# Fitting a nanobody to a bacterial repressor

The surface this nanobody covers is mostly helical, running from the target's N-terminus across a patch where leucine, alanine and methionine sit beside charged side chains. The target is a probable [Fe-S]-dependent transcriptional repressor from Gammaproteobacteria.

Target sequence: MAGLLQIRDALALHGNVQALQLSRQLAAPLPLVQAMLERLIAMGKVERIEQDNSACLSGSCKSCPEGQKCSSTVVYRLK

Starting nanobody: QVQLQESGGGLVQPGGSLRLSCAASGFTVRNYLMSWVRQAPGEGREWVSSIIGDGGSTYYADSVKGRFTIARDNVKNTLYLLMDSLKSDDTAVYYCARIDLYEYGPPIEYWGQGTQVTVSS

All structures and changes in binding here come from computation, not measurement. Numbering is sequential along each chain, not by an antibody scheme, and residues belong to the nanobody unless identified as the target's.

In the starting model, all three binding loops (CDR1, CDR2 and CDR3) meet the target, as does part of the framework. Each variant is compared with the parent sequence, meaning the best design so far, and its substitutions carry forward only if it improves on that parent.

## 1. D54E + Y102D + E109I

D54 in CDR2 and E109 in CDR3 have no steady target contact, while Y102 grazes target R8. This variant's predicted engagement with the target intensifies, and it becomes the parent sequence.

The pose shifts: I109 rests against target M1 and I99 reaches target L32, while CDR1 gives up some contacts. E54 stays free and D102 brushes target L4. Better nonpolar packing may explain the gain, but no single substitution can take the credit.

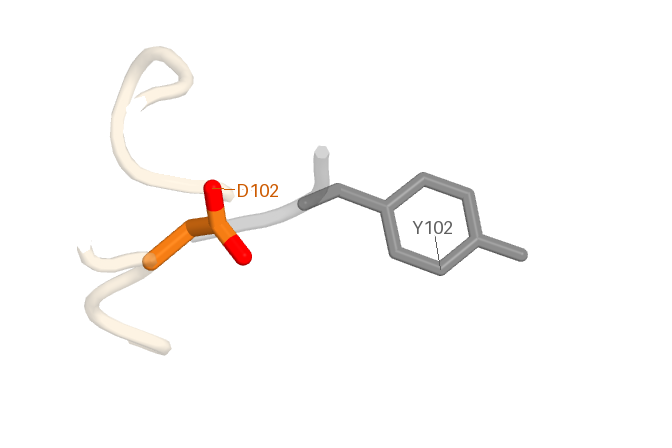
Y102D, with the old binder laid onto the new pose, has its old side chain in gray and its new one in orange; target residues, blue in these close-ups, are too distant to draw here. These views use one predicted model apiece and draw its polar contacts as dashes; the text follows the consensus of the predictions, so the two can differ.

## 2. S50W + L101K + E103Y

S50 in CDR2 lies against target P31. In CDR3, L101 nestles among target L4, M36 and R39, while E103 forms a salt bridge with target R8 and touches target M43. The variant's predicted affinity for the target drops sharply.

No reliable pose emerges. Crowding, a charge in a largely nonpolar site and the loss of an acid are all plausible causes.

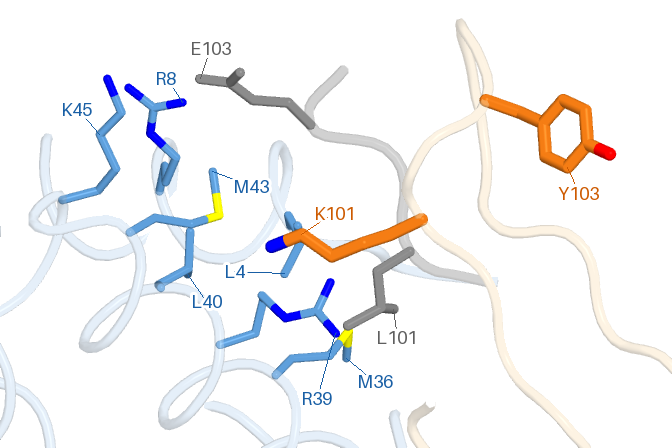
E103Y and L101K are laid onto the parent's pose near target L4, R8, M36, R39 and K45.

## 3. S50M + I52D + P107W

S50 touches target P31, I52 in CDR2 meets target A35 and E38, and P107 in CDR3 lies along target M1, A2 and G3. The combination is expected to impair binding severely.

The complex cannot be modelled with confidence. Aspartate might repel target E38, and tryptophan may be too bulky for proline's place.

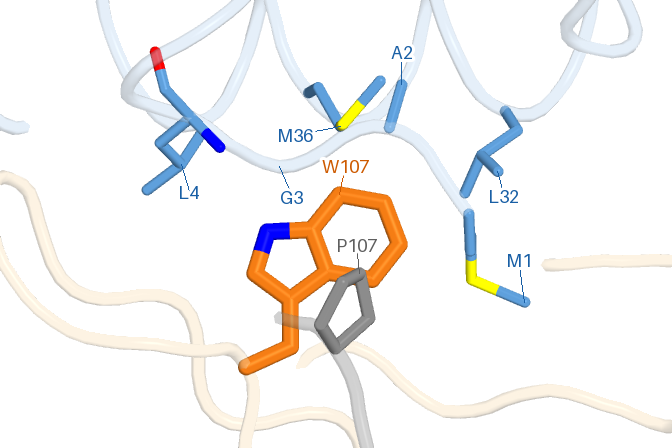
P107W appears with target M1, A2, G3 and L4.

## 4. Y104S

Y104 in CDR3 only skims target L5 and R8. Bottom line on Y104S: much poorer predicted binding.

There is no dependable pose, and such light contacts do not explain so large a loss. Perhaps the ring helps shape the loop.

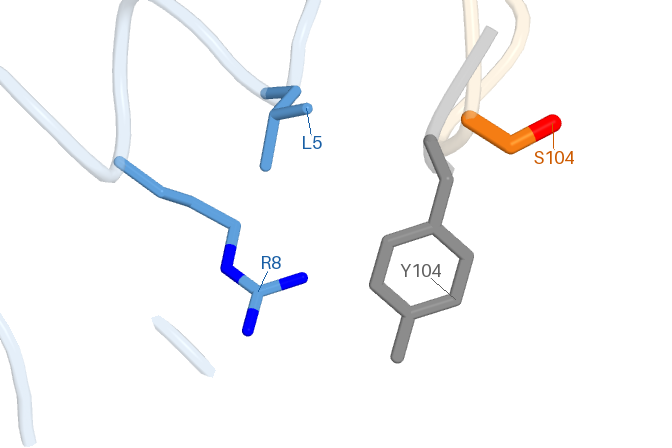
Y104S is shown beside target L5 and R8.

## 5. L33M + E103I + I109V

L33 in CDR1 rests on target A35, E103 pairs with target R8 and touches target M43, and I109 meets target M1. Modelled engagement with the target fades markedly.

M33 still reaches target A35. I103 lies against target R8 and K45, with a backbone hydrogen bond to that arginine but no salt bridge, and V109 loses target M1. The missing charge and shorter reach could both contribute.

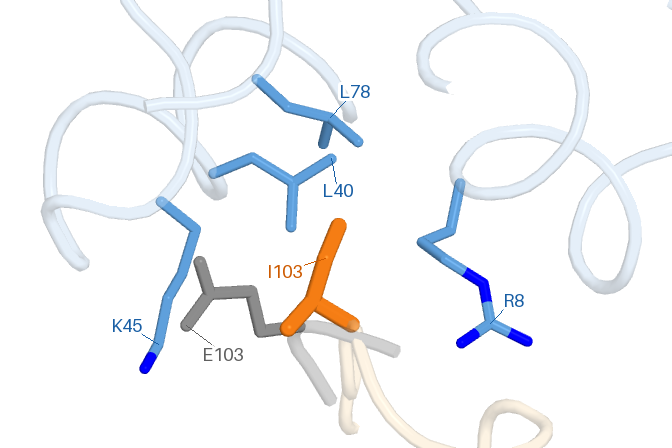
E103I is shown near target R8 and K45, with the old binder laid onto the new pose.

## 6. S50N + I99F + E103D

S50 sits against target P31, I99 in CDR3 against target L32, and E103 against target R8 and M43. The variant's computed affinity falls steeply.

Its placement is uncertain. Aspartate keeps the charge but may be too short, though either accompanying substitution could also be responsible.

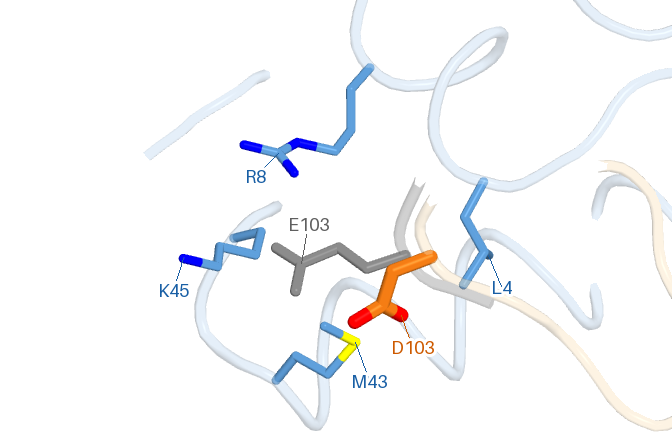
E103D appears among target L4, R8, M43 and K45.

## 7. L33I + Y59K + P107A

L33 touches target A35, and P107 covers the target's N-terminus. Y59 in CDR2 spreads over target P31, Q34, A35 and E38, hydrogen bonding to the last. Together, the substitutions are predicted to impair binding greatly.

No convincing pose results. Lysine could in principle pair with target E38, but it may be a poor replacement for a broad ring lying on a helix.

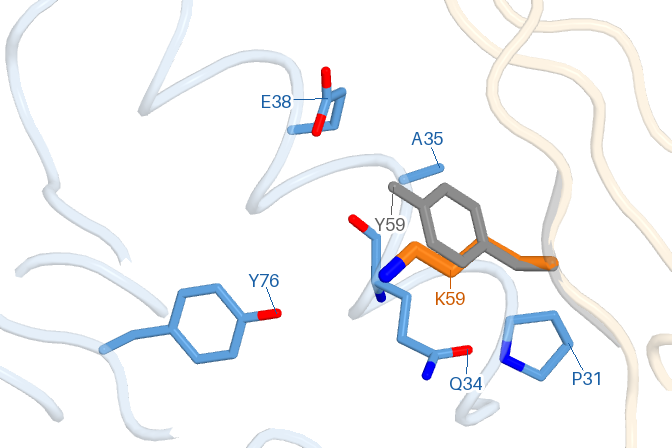
Y59K is laid onto the parent's pose beside target P31, Q34, A35 and E38.

## 8. G105D

G105 in CDR3 makes no lasting contact with the target. Bottom line on G105D: improved predicted binding, so it joins the parent sequence.

D105 has no steady partner either, so contacts do not explain the gain. Replacing glycine may stiffen the loop, or negative charge may suit the target's basic residues from a distance.

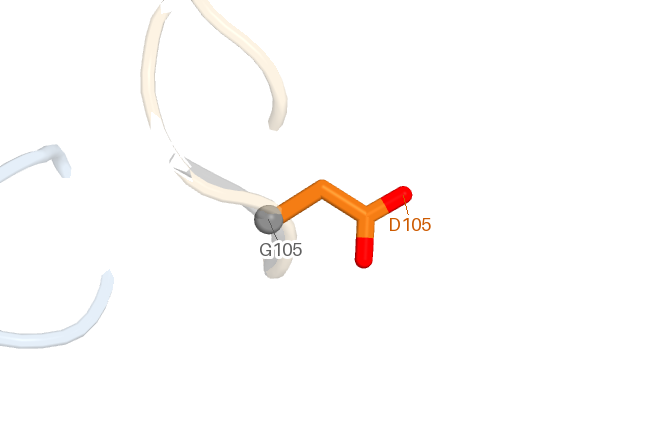
G105D is shown with no target residue close enough to draw.

## 9. L101F

L101 fits among target L4, M36 and R39. The L101F variant's predicted engagement with the target weakens greatly.

No trustworthy pose is available. Since phenylalanine is also hydrophobic, the loss suggests that this site is selective about size and shape.

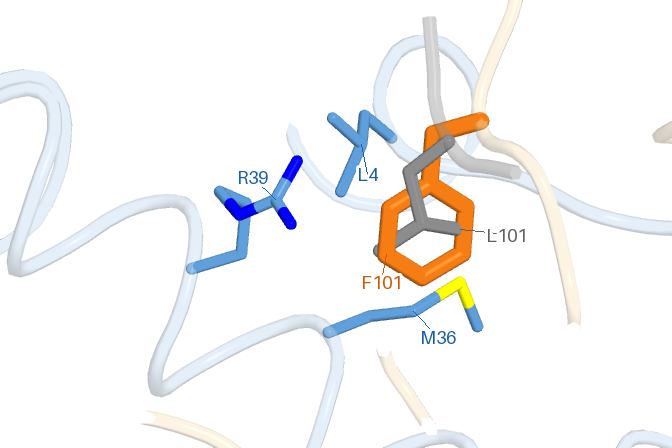
L101F is laid onto the parent's pose among target L4, M36 and R39.

## 10. I52Y + D102N + I108E

I52 now contacts target A35, E38 and R39. In CDR3, D102 brushes target L4 and I108 has no steady partner. The variant's expected affinity decreases substantially.

Y52 keeps target E38 and R39 but loses target A35, and S57 slips off target E38. N102 still brushes the same leucine and E108 stays free. Disturbed CDR2 packing may be part of the cause.

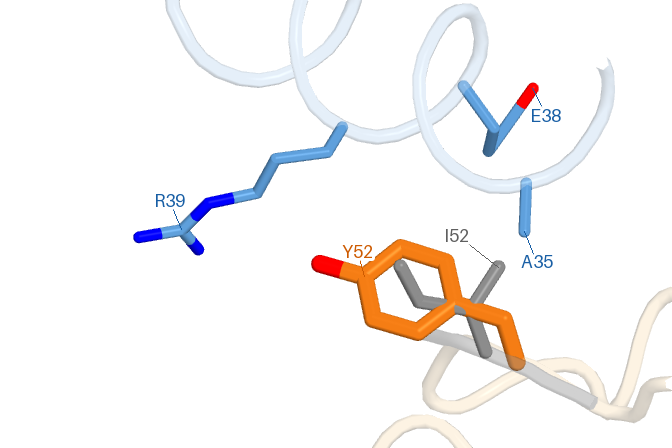
I52Y appears beside target A35, E38 and R39.

## 11. S50F

In the current parent sequence, S50 only grazes target P31, L32 and A35. S50F is predicted to impair binding badly.

F50 settles against target P31 and L32, but framework residue W47 loses that same leucine. S57 trades packing for a hydrogen bond with target E38. The ring seems to win its contacts at its neighbors' expense.

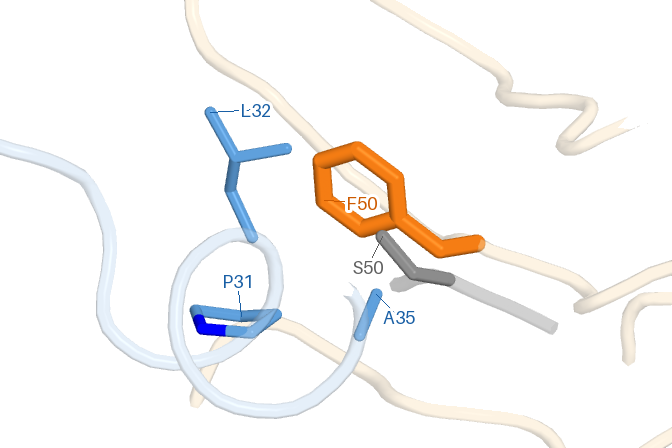
S50F is shown with target P31, L32 and A35.

## 12. Y59W + L101A + Y104F

Y59 covers target P31, Q34 and A35 and hydrogen bonds to target E38. L101 sits among target L4, M36 and R39, while Y104 skims target L5 and R8. Bottom line on this trio: far poorer predicted binding.

The pose is unresolved. Alanine probably leaves a gap, and losing the tyrosine hydroxyls may add to the cost.

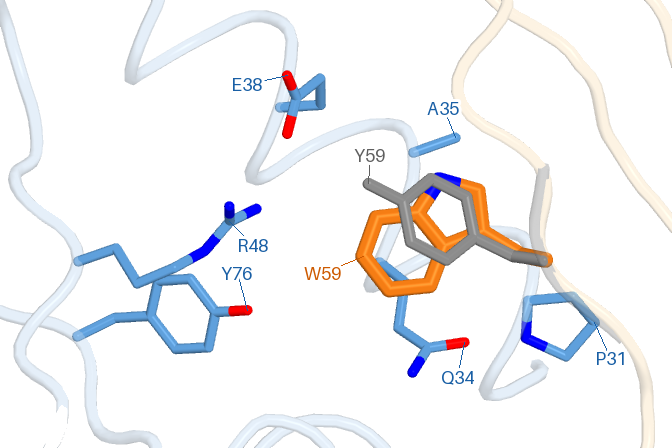
Y59W is laid onto the parent's pose near target P31, Q34, A35 and E38.

## 13. I52L + Y104H + I109V

I52 lies against target A35, E38 and R39, Y104 lightly touches target L5 and R8, and I109 meets target M1. Computed engagement with the target fades sharply.

The pose shifts. L52 loses target A35, H104 and V109 have no steady contacts, and Y59 loses its hydrogen bond to target E38. New contacts elsewhere, including L101 with target L40, apparently cannot compensate.

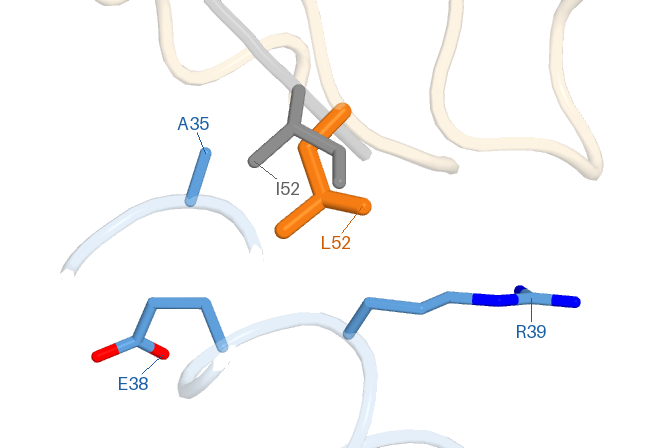
I52L is shown against target A35, E38 and R39.

## 14. E103Q

E103 now forms salt bridges with target R8 and K45 while resting on target M43. The E103Q variant's predicted affinity plunges.

No reliable pose is found. Glutamine is nearly the same size as glutamate but neutral, so this single substitution points to the charge as important.

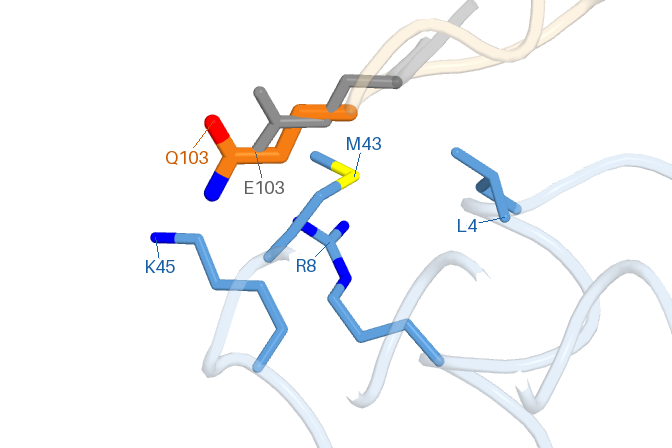
E103Q appears with target L4, R8, M43 and K45.

## 15. D105E

D105 has no steady partner on the target. D105E is expected to make little or no difference to binding, and the parent sequence keeps D105.

E105 is equally unattached, though S50 sits more firmly on target P31. Either acid seems to serve, which fits a role in charge or loop shape.

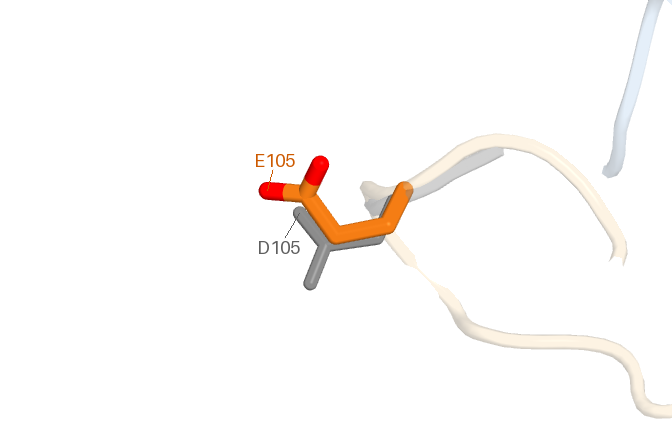
D105E is shown with no target residue near enough to include.

## 16. I52Y

I52, which touches target A35, E38 and R39, is now changed alone. Bottom line on I52Y: poorer predicted binding.

As in variant 10, Y52 loses target A35 and S57 loses target E38, suggesting that isoleucine fits the helix better. The penalty is smaller here, so the other substitutions in that variant probably added to its loss.

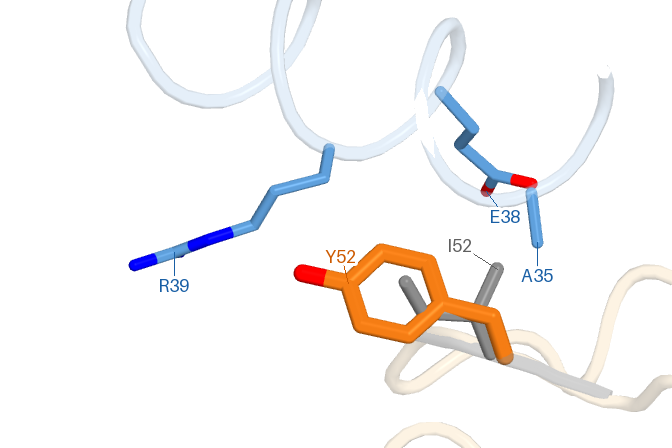
I52Y is drawn with target A35, E38 and R39.

## 17. S50V

S50 makes only glancing contact with target P31, L32 and A35. The S50V variant's predicted engagement remains about steady, and the parent sequence keeps serine.

V50 rests on target P31, but W47 loses target L32, and both I52 and S57 lose target E38. Valine appears small enough to be tolerated where phenylalanine is not, although the contacts alone do not explain that difference.

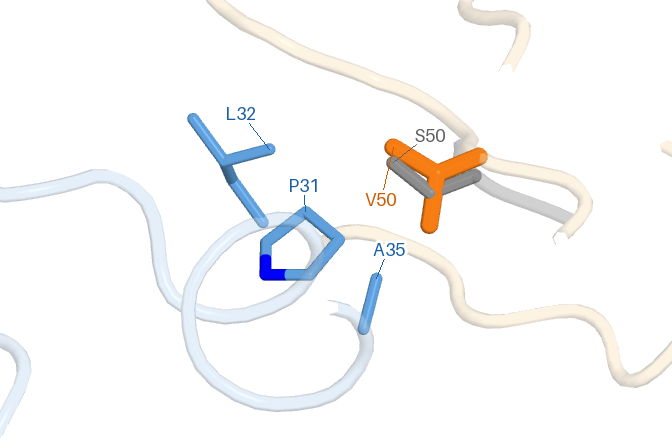
S50V appears beside target P31, L32 and A35.

## 18. S57R + P106Q + P107L

S57 in CDR2 touches target E38. In CDR3, P106 grazes target M1 and P107 lies along target M1, A2 and G3. The variant's modelled affinity decreases.

In a shifted pose, R57 gains a salt bridge with target E38 and CDR1 adds contacts. However, Q106 only brushes target L5, L107 only brushes target L4 and L5, and W47 leaves target M1. Loosening the hold on the target's N-terminus may outweigh the gains.

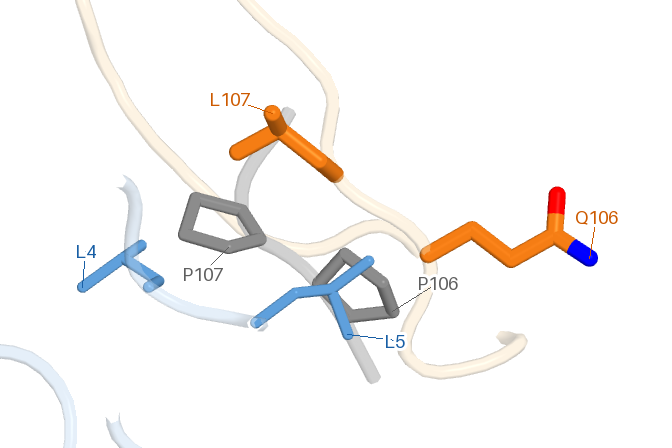
P107L and P106Q are shown near target L4 and L5, with the old binder laid onto the new pose.

## 19. Y59E

Y59 lays its ring over target P31, Q34 and A35 and hydrogen bonds to target E38. Y59E is predicted to impair binding severely.

No clear pose emerges. Glutamate removes the ring and would likely put a negative charge beside the target's own acid.

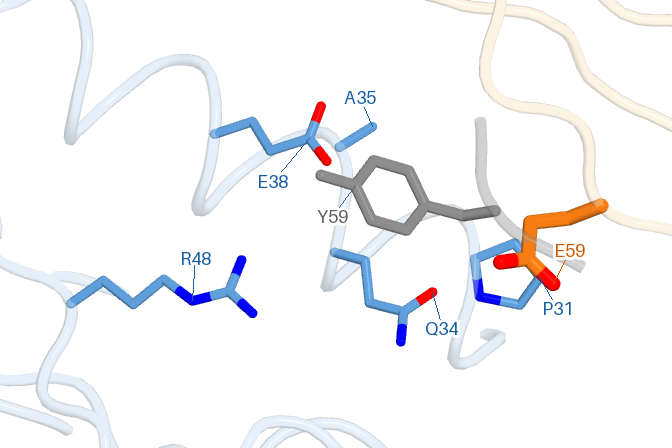
Y59E appears with target P31, Q34, A35, E38 and R48.

## What this target wants from a binder

The best design is variant 8, carrying D54E + Y102D + G105D + E109I. It is predicted to bind far better than the starting nanobody, and its interface is modelled with confidence.

Final sequence: QVQLQESGGGLVQPGGSLRLSCAASGFTVRNYLMSWVRQAPGEGREWVSSIIGEGGSTYYADSVKGRFTIARDNVKNTLYLLMDSLKSDDTAVYYCARIDLDEYDPPIIYWGQGTQVTVSS

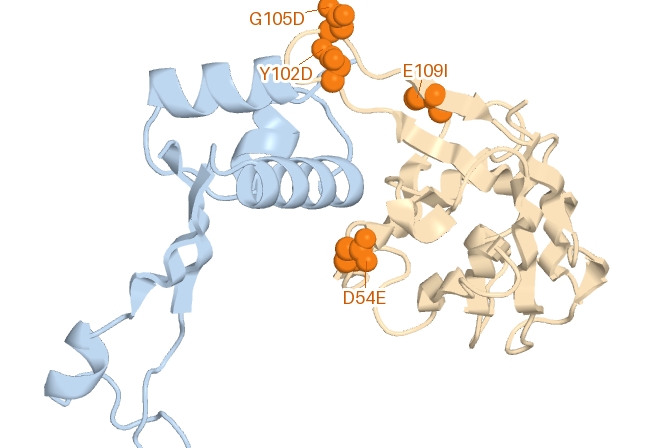
The whole final complex shows the target in pale blue and the binder in pale orange, with side chains that differ from the start as orange spheres.

In CDR3, the predictions favor leucine at 101, fitted among target L4, M36 and R39, and glutamate at 103 to pair with target R8 and K45. In CDR2, they favor tyrosine at 59, covering the helix and hydrogen bonding to target E38, and isoleucine at 52 against target A35. W47, P107 and I109 give target M1 nonpolar surroundings, while L33 and I99 add packing on the helix, though none of these is tested alone.

Away from the close contacts, the predictions favor a small residue at 50, tyrosine at 104 and an acid at 105. They argue against aromatic replacements at 50, 52 and 101, neutralizing 103, shrinking 104 to serine, or placing an acid at 59. In these models, a new contact is no guarantee of improvement when it comes at the cost of the packing around it.